# Nanobody recognition of the DNA polymerase III chi subunit

The target is the chi subunit of DNA polymerase III from an unclassified member of the Nitrosomonadales; the sequence shown may be a single domain of it.

Target sequence: MTNIQFIFNVSDKQDLIYQIIVSSFKKNRASLTLFDNKELMNNLSGMLWRNDKASFLPHLTNQSSAINKICLSDYEVKLMDDILINTTNKKIEGFGRYLKLYELVGLDEYERSNARERYTFYKDCGYKLDAIEHSQIIL

Starting nanobody (VHH): QVQLVESGGGLVQAGGSLRLSCAASGSDFSKKMIGWYRQAPGKQRELVAAINSSGRTYYADSVKGRFTLSRDNAKNTVYLQMNSLKPEDTAVYYCNVMSWRDYWGQGTQVTVSS

This is the structural model for those sequences.
Amino acid sequence: MTNIQFIFNVSDKQDLIYQIIVSSFKKNRASLTLFDNKELMNNLSGMLWRNDKASFLPHLTNQSSAINKICLSDYEVKLMDDILINTTNKKIEGFGRYLKLYELVGLDEYERSNARERYTFYKDCGYKLDAIEHSQIIL
Amino acid sequence: QVQLVESGGGLVQAGGSLRLSCAASGSDFSKKMIGWYRQAPGKQRELVAAINSSGRTYYADSVKGRFTLSRDNAKNTVYLQMNSLKPEDTAVYYCNVMSWRDYWGQGTQVTVSS
């Protein structure tokens, strides 16, 4: 059953996403990050390929593979099942096939309100979940 | 839990300044992220500015360069300095400890006349 972690008050989603991906990769875990902003996705892709980090962080964009551990996408891909990182303002329909779901929540009131609706939905479904402030997260 | 009291609102002419205060009671104020929000009649509440525990600040685009947020942890108080005020800044202003669940007080009215 999916373990769900909300991380809220995220002022810099790009940095947090990068840290989650790196931590997961070091633990030999596969991750899919979903975006609703192509610019953020492309910036993240560039960070993963930079010289001082590219040797450890190969990834695919908008596709998945049984071999690649890191996927960035602006739509759901069907072949991932380990770690899901939701950076969108939407509930991800296929979330239940993942072992771990990270829900990232920024500072905007609309974003926070929508995230609380997803939190309530998961709680009412009986999922194990928690919400922690970004400054207190340990990866 | 932490209780917040907003003060410093009032009537001011366009181009004028106001300083809002948010005083807290309760524990751990210095470790919390504090936000100022505003709600104009018929509009949704929006974030104006936020300050984290290390003093780093975040501003809405509509107020950048005009509003300054600061904190005094010894007094458990956050200050919003509002300069170059515009009629569009007219709203009820709320301060909030940005916990998982938001808790809203009565706020303080700011009215900017043209």

All structures here are computer models, and each binding effect is a prediction taken from a model's own judgement of the interface, not a laboratory measurement.

1. The first design combines M33F, Y58I, M98S and S99R, and is predicted to be strongly deleterious, so the starting nanobody remains the template. (Residues are numbered sequentially along each chain.) In the template, M33 in CDR1 and M98 in CDR3 rest against target L107, M33 also touches target N9, and Y58 in CDR2 hydrogen-bonds to target S11. The backbones of M98 and S99 hydrogen-bond to target N9 and R112. The model finds no reliable placement for the variant, so its contacts cannot be compared. One plausible factor is S99R, which brings a positive charge close to target R112, but the four replacements cannot be separated.

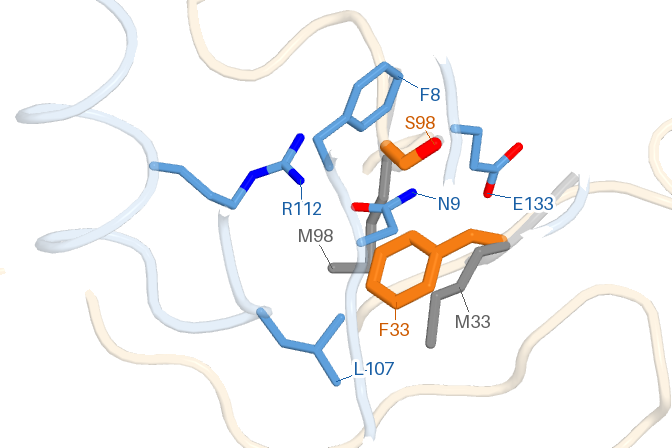
M98S and M33F near target residues N9, L107 and R112, with the old side chains in gray, the new ones in orange and the target's residues in blue. Here and below, any dashes link polar atoms that lie close in one sampled model; the description keeps to bonds found in a majority of the models.

2. Y58I, made alone in CDR2, is predicted to be beneficial, and the isoleucine is carried into the template. Y58 hydrogen-bonds to target S11 and lies against S11 and L107. I58 gives up the hydrogen bond but still touches both residues. Elsewhere, M33 loses its contact with L107, and Y37, a framework residue, loses its contact with target E109. The list of contacts therefore shrinks and does not explain the gain. It shows only that a nonpolar side chain can occupy this place beside L107.

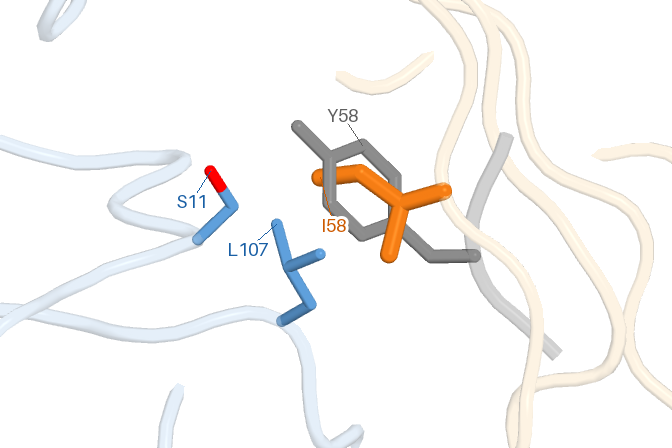
Y58I beside target residues S11 and L107.

3. The next design joins I58L in CDR2 to S99Y, R101E and D102K in CDR3. It is predicted to be strongly deleterious, and the template stays as it was. There, D102 forms salt bridges with target R112 and R116, the backbone of S99 hydrogen-bonds to R112, and R101 makes only slight contact with R116. No dependable complex is modelled for the variant. D102K probably contributes, since it puts a positive charge where a negative one had faced two arginines, though the other three replacements may share the blame.

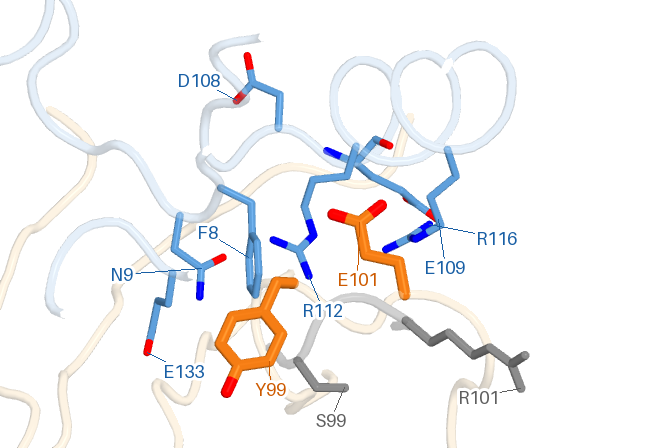
S99Y and R101E near target residues E109, R112 and R116, with the variant laid onto the earlier pose.

4. W100I, a single replacement in CDR3, is predicted to be strongly deleterious and is not kept. W100 covers a broad patch of the target: F6, F8, A115, R116, Y119 and A131. Its backbone also hydrogen-bonds to R116. I100 touches only Y119 and A131, and that backbone bond is gone. Around it, M33 regains L107, while Y37 regains E109 and hydrogen-bonds to R112. Against this, R45 loses a salt bridge with E109, I58 loses S11, and the backbone of S99 loses its bond to R112. The likely reason for the result is size: isoleucine is too small to cover the surface that tryptophan covers.

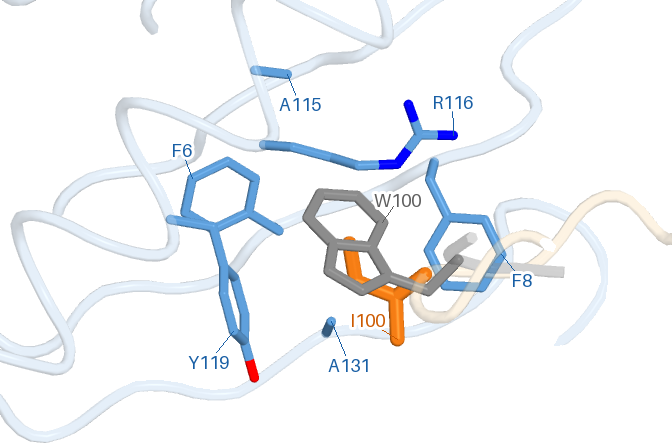
W100I against target residues F6, F8, A115, R116, Y119 and A131.

5. W100Y tests the same position with another aromatic residue. It too is predicted to be strongly deleterious, leaving W100 in the template. The model no longer gives a trustworthy complex, so the fate of the contacts with F6, F8, A115, R116, Y119 and A131 on the target is unknown. Tyrosine keeps an aromatic ring but is smaller than tryptophan and carries a polar hydroxyl. By inference, aromaticity alone is not enough for this largely nonpolar patch.

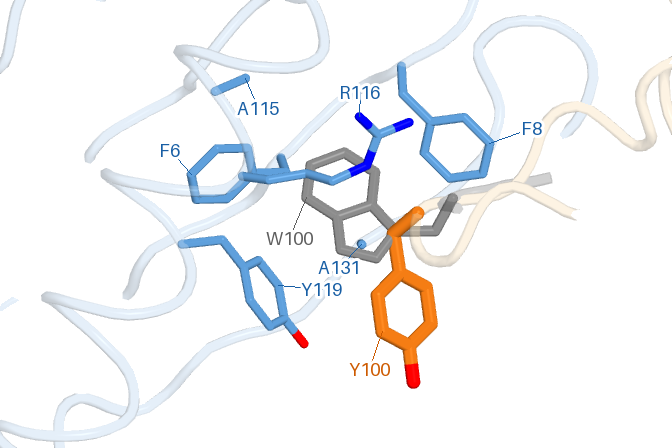
W100Y against target residues F6, F8, A115, R116, Y119 and A131.

6. Here I58N in CDR2 accompanies M98Y, S99G and D102E in CDR3. The combination is predicted to be strongly deleterious, and the template is retained. In that template I58 lies against target S11 and L107, M98 touches L107 and R112, and D102 bridges to R112 and R116. The backbones of M98 and S99 bond to N9 and R112. None of this can be followed into the variant, which lacks a reliable pose. D102E preserves the negative charge, so loss of charge at that position cannot be the cause. I58N, which sets a polar side chain beside L107, may be part of it, but no single replacement can be singled out.

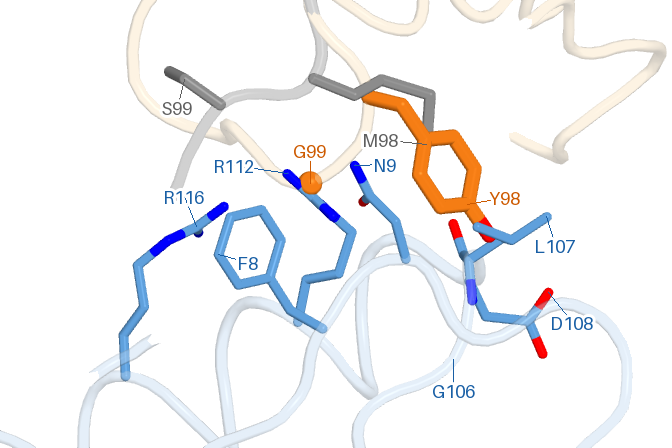
M98Y and S99G near target residues N9, L107 and R112, with the variant laid onto the earlier pose.

7. S99T, a small change in CDR3, is predicted to be beneficial, and T99 joins the template. The backbone of residue 99 hydrogen-bonds to target R112 both before and after, and no other contact is listed as changing. The contacts therefore do not account for the improvement. Threonine keeps the hydroxyl of serine and adds one methyl group, so the extra bulk is evidently tolerated here.

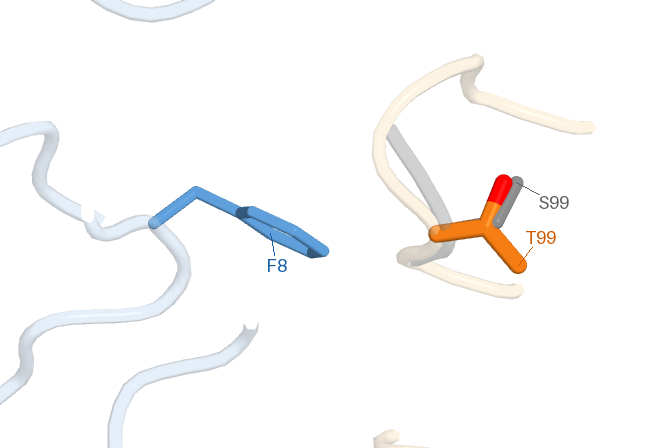
S99T near target residue F8.

8. Four replacements come together in this design: N52T, R56K and I58Y in CDR2, and R101P in CDR3. As a set they are predicted to be beneficial, and all four enter the template. Y58 restores the hydrogen bond to target S11 and touches both S11 and L107. Residues 52 and 56 have no steady contact with the target in either version, and residue 101 only grazes R116 in both. Nearby, Y37 regains E109 and hydrogen-bonds to R112, as does N96. In exchange, R45 loses its salt bridge with E109, and M98 loses contact with L107 and R112. The new hydrogen bonds may help, but the gain belongs to the set, not to any one member.

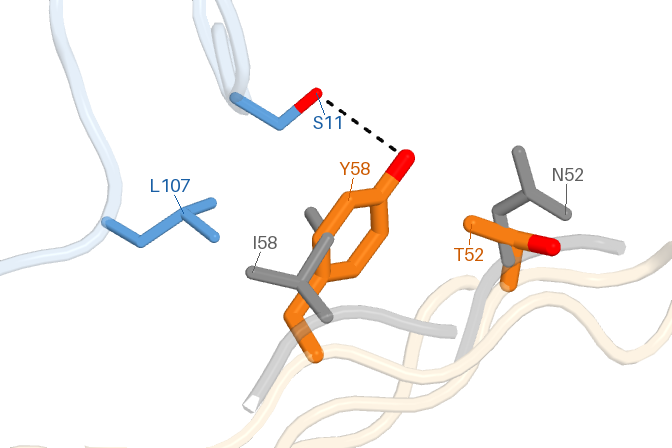
I58Y and N52T, with target residues S11 and L107.

9. The CDR3 set N96S, M98L, T99K and P101I is predicted to be strongly deleterious, so the template does not change. N96 had hydrogen-bonded to target R112; S96 makes no steady contact. L98 keeps the backbone bond to N9 but loses the side-chain contact with it. The backbone of residue 99 switches its bond from R116 to R112, and residue 101 still only skims R116. W100 gains a backbone bond to R116, while Y37 loses its bond to R112, Y58 its contact with L107, and D102 its packing against R116. T99K also adds positive charge near two target arginines, a plausible but unproven contributor.

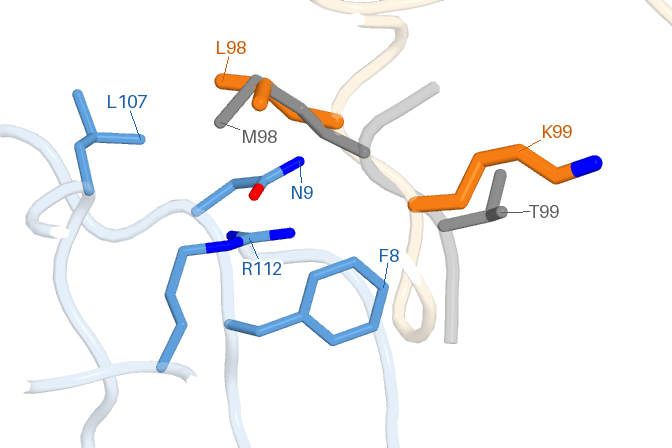
M98L and T99K near target residues N9, L107 and R112.

10. Y58V is predicted to be neutral: the variant ranks about level with the template, which keeps Y58. The tyrosine hydrogen-bonds to target S11 and touches S11 and L107, whereas V58 touches L107 alone. Losing the hydrogen bond thus carries no clear predicted penalty. A reasonable inference is that nonpolar contact with L107 can make up for it.

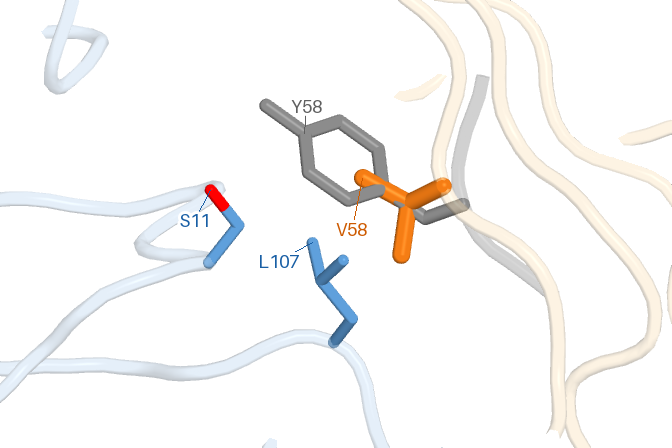
Y58V beside target residues S11 and L107.

11. Y58N, M98F, W100Y and P101H form the next design, which is predicted to be strongly deleterious; the template stands. W100 there touches target F6, F8, V105, A115, R116, Y119 and A131, while M98 meets N9 through both its side chain and a backbone hydrogen bond. The variant has no well-defined pose to compare. W100Y was strongly deleterious by itself in an earlier template and may well dominate here, but the effects of the other three remain unknown.

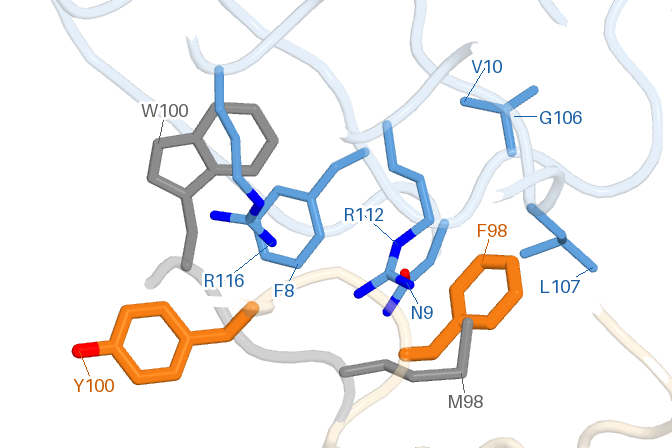
W100Y and M98F near target residues F8, N9, L107 and R116, with the variant laid onto the earlier pose.

12. M33R in CDR1 is now combined with Y58D, W100Y and D102T. This design is also predicted to be strongly deleterious, and nothing is carried forward. The template's M33 touches target N9 and L107, and its D102 forms salt bridges with R112 and R116 despite lying close to the like-charged E109. The model offers no credible arrangement for the variant. D102T removes the negative charge that faces the two arginines, a likely handicap, yet W100Y is present too and the causes cannot be divided.

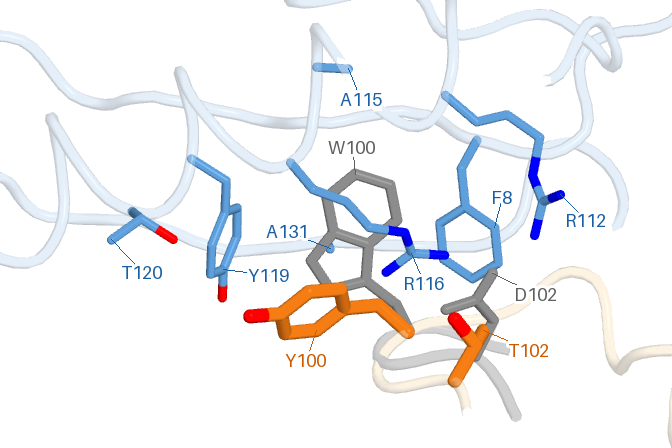
W100Y and D102T near target residues F8, R112, A115, R116 and Y119, with the variant laid onto the earlier pose.

13. T99L, on its own, is predicted to be deleterious, by a plain rather than a large margin, and T99 is retained. The backbone bond from residue 99 to target R116 survives, but Y37 loses its hydrogen bond to R112. Leucine has no hydroxyl and is more greasy than threonine, which may suit this polar, arginine-rich neighborhood less well.

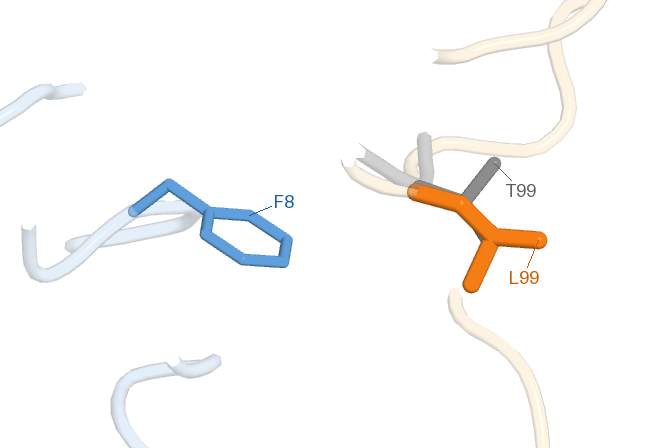
T99L near target residue F8.

14. D102L is predicted to be strongly deleterious, and the template keeps its aspartate. D102 forms salt bridges with target R112 and R116; L102 merely rests against R112. The backbone of T99 gains a bond to R112, but Y37 and N96 both lose theirs, and M98 loses its side-chain contact with N9. The simplest inference is electrostatic: an uncharged leucine cannot answer two positive arginines, even though it also removes the like charge near E109.

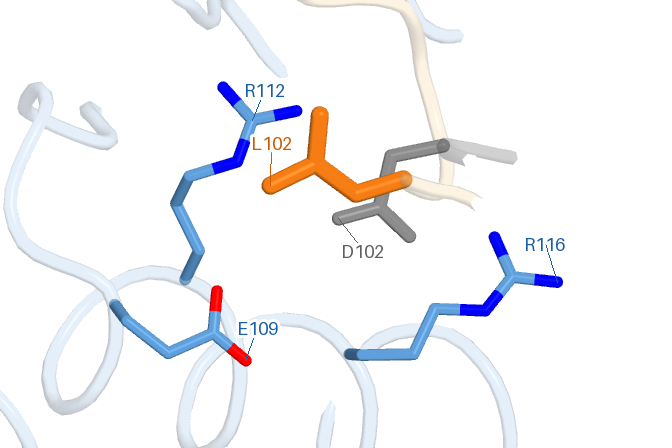
D102L near target residues E109, R112 and R116.

15. The last design unites M33F, N96D, W100Y and P101E, and is predicted to be strongly deleterious. The template again holds M33 against target N9 and L107, N96 bonded to R112, and W100 across its broad patch. No reliable complex emerges for the variant. Two new acids near target arginines do not rescue it. W100Y is a probable contributor, given its result alone, but the rest cannot be judged.

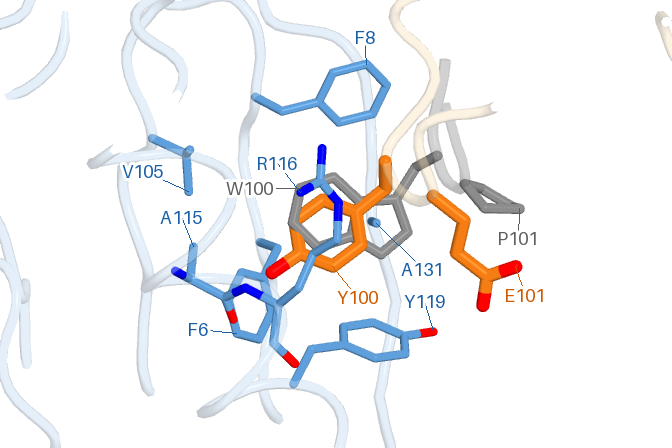
W100Y and P101E against target residues F6, F8, A115, R116, Y119 and A131.

The best design overall is the one reached in paragraph 8. It differs from the starting nanobody by N52T, R56K, S99T and R101P, with residue 58 back to tyrosine, and is predicted to be better by a large margin.

Final nanobody: QVQLVESGGGLVQAGGSLRLSCAASGSDFSKKMIGWYRQAPGKQRELVAAITSSGKTYYADSVKGRFTLSRDNAKNTVYLQMNSLKPEDTAVYYCNVMTWPDYWGQGTQVTVSS

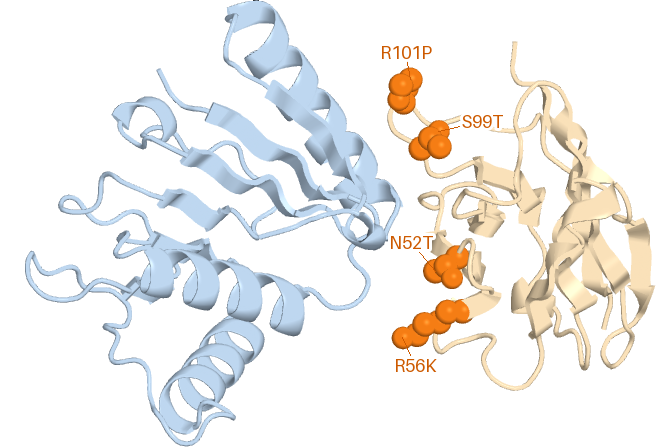
The whole final complex, with the target in pale blue, the binder in pale orange and the side chains that differ from the start as orange spheres.

What does this target want from a binder? The predictions favor a large aromatic anchor at position 100, where tryptophan spans the target's F6, F8, V105, A115, R116, Y119 and A131. Isoleucine and tyrosine each fail there alone. Position 102 favors a negative charge facing R112 and R116. Leucine alone is strongly disfavored, while glutamate was tried only in company and remains unresolved.

Position 58 is more forgiving. Tyrosine, isoleucine and valine are all acceptable beside S11 and L107, whereas asparagine, aspartate and leucine appeared only in failed combinations. Position 99 favors threonine over serine or leucine, and its backbone supplies the hydrogen bond. Arginine and lysine there are suspect but untested alone.

M33 and M98 contact N9 or L107, and N96 and Y37 hydrogen-bond to R112. These are sensible residues to keep, although no single replacement tests them. The gain that came with N52T, R56K and R101P is best treated as shared. Above all, the predictions advise against shrinking the tryptophan or removing the acid at 102.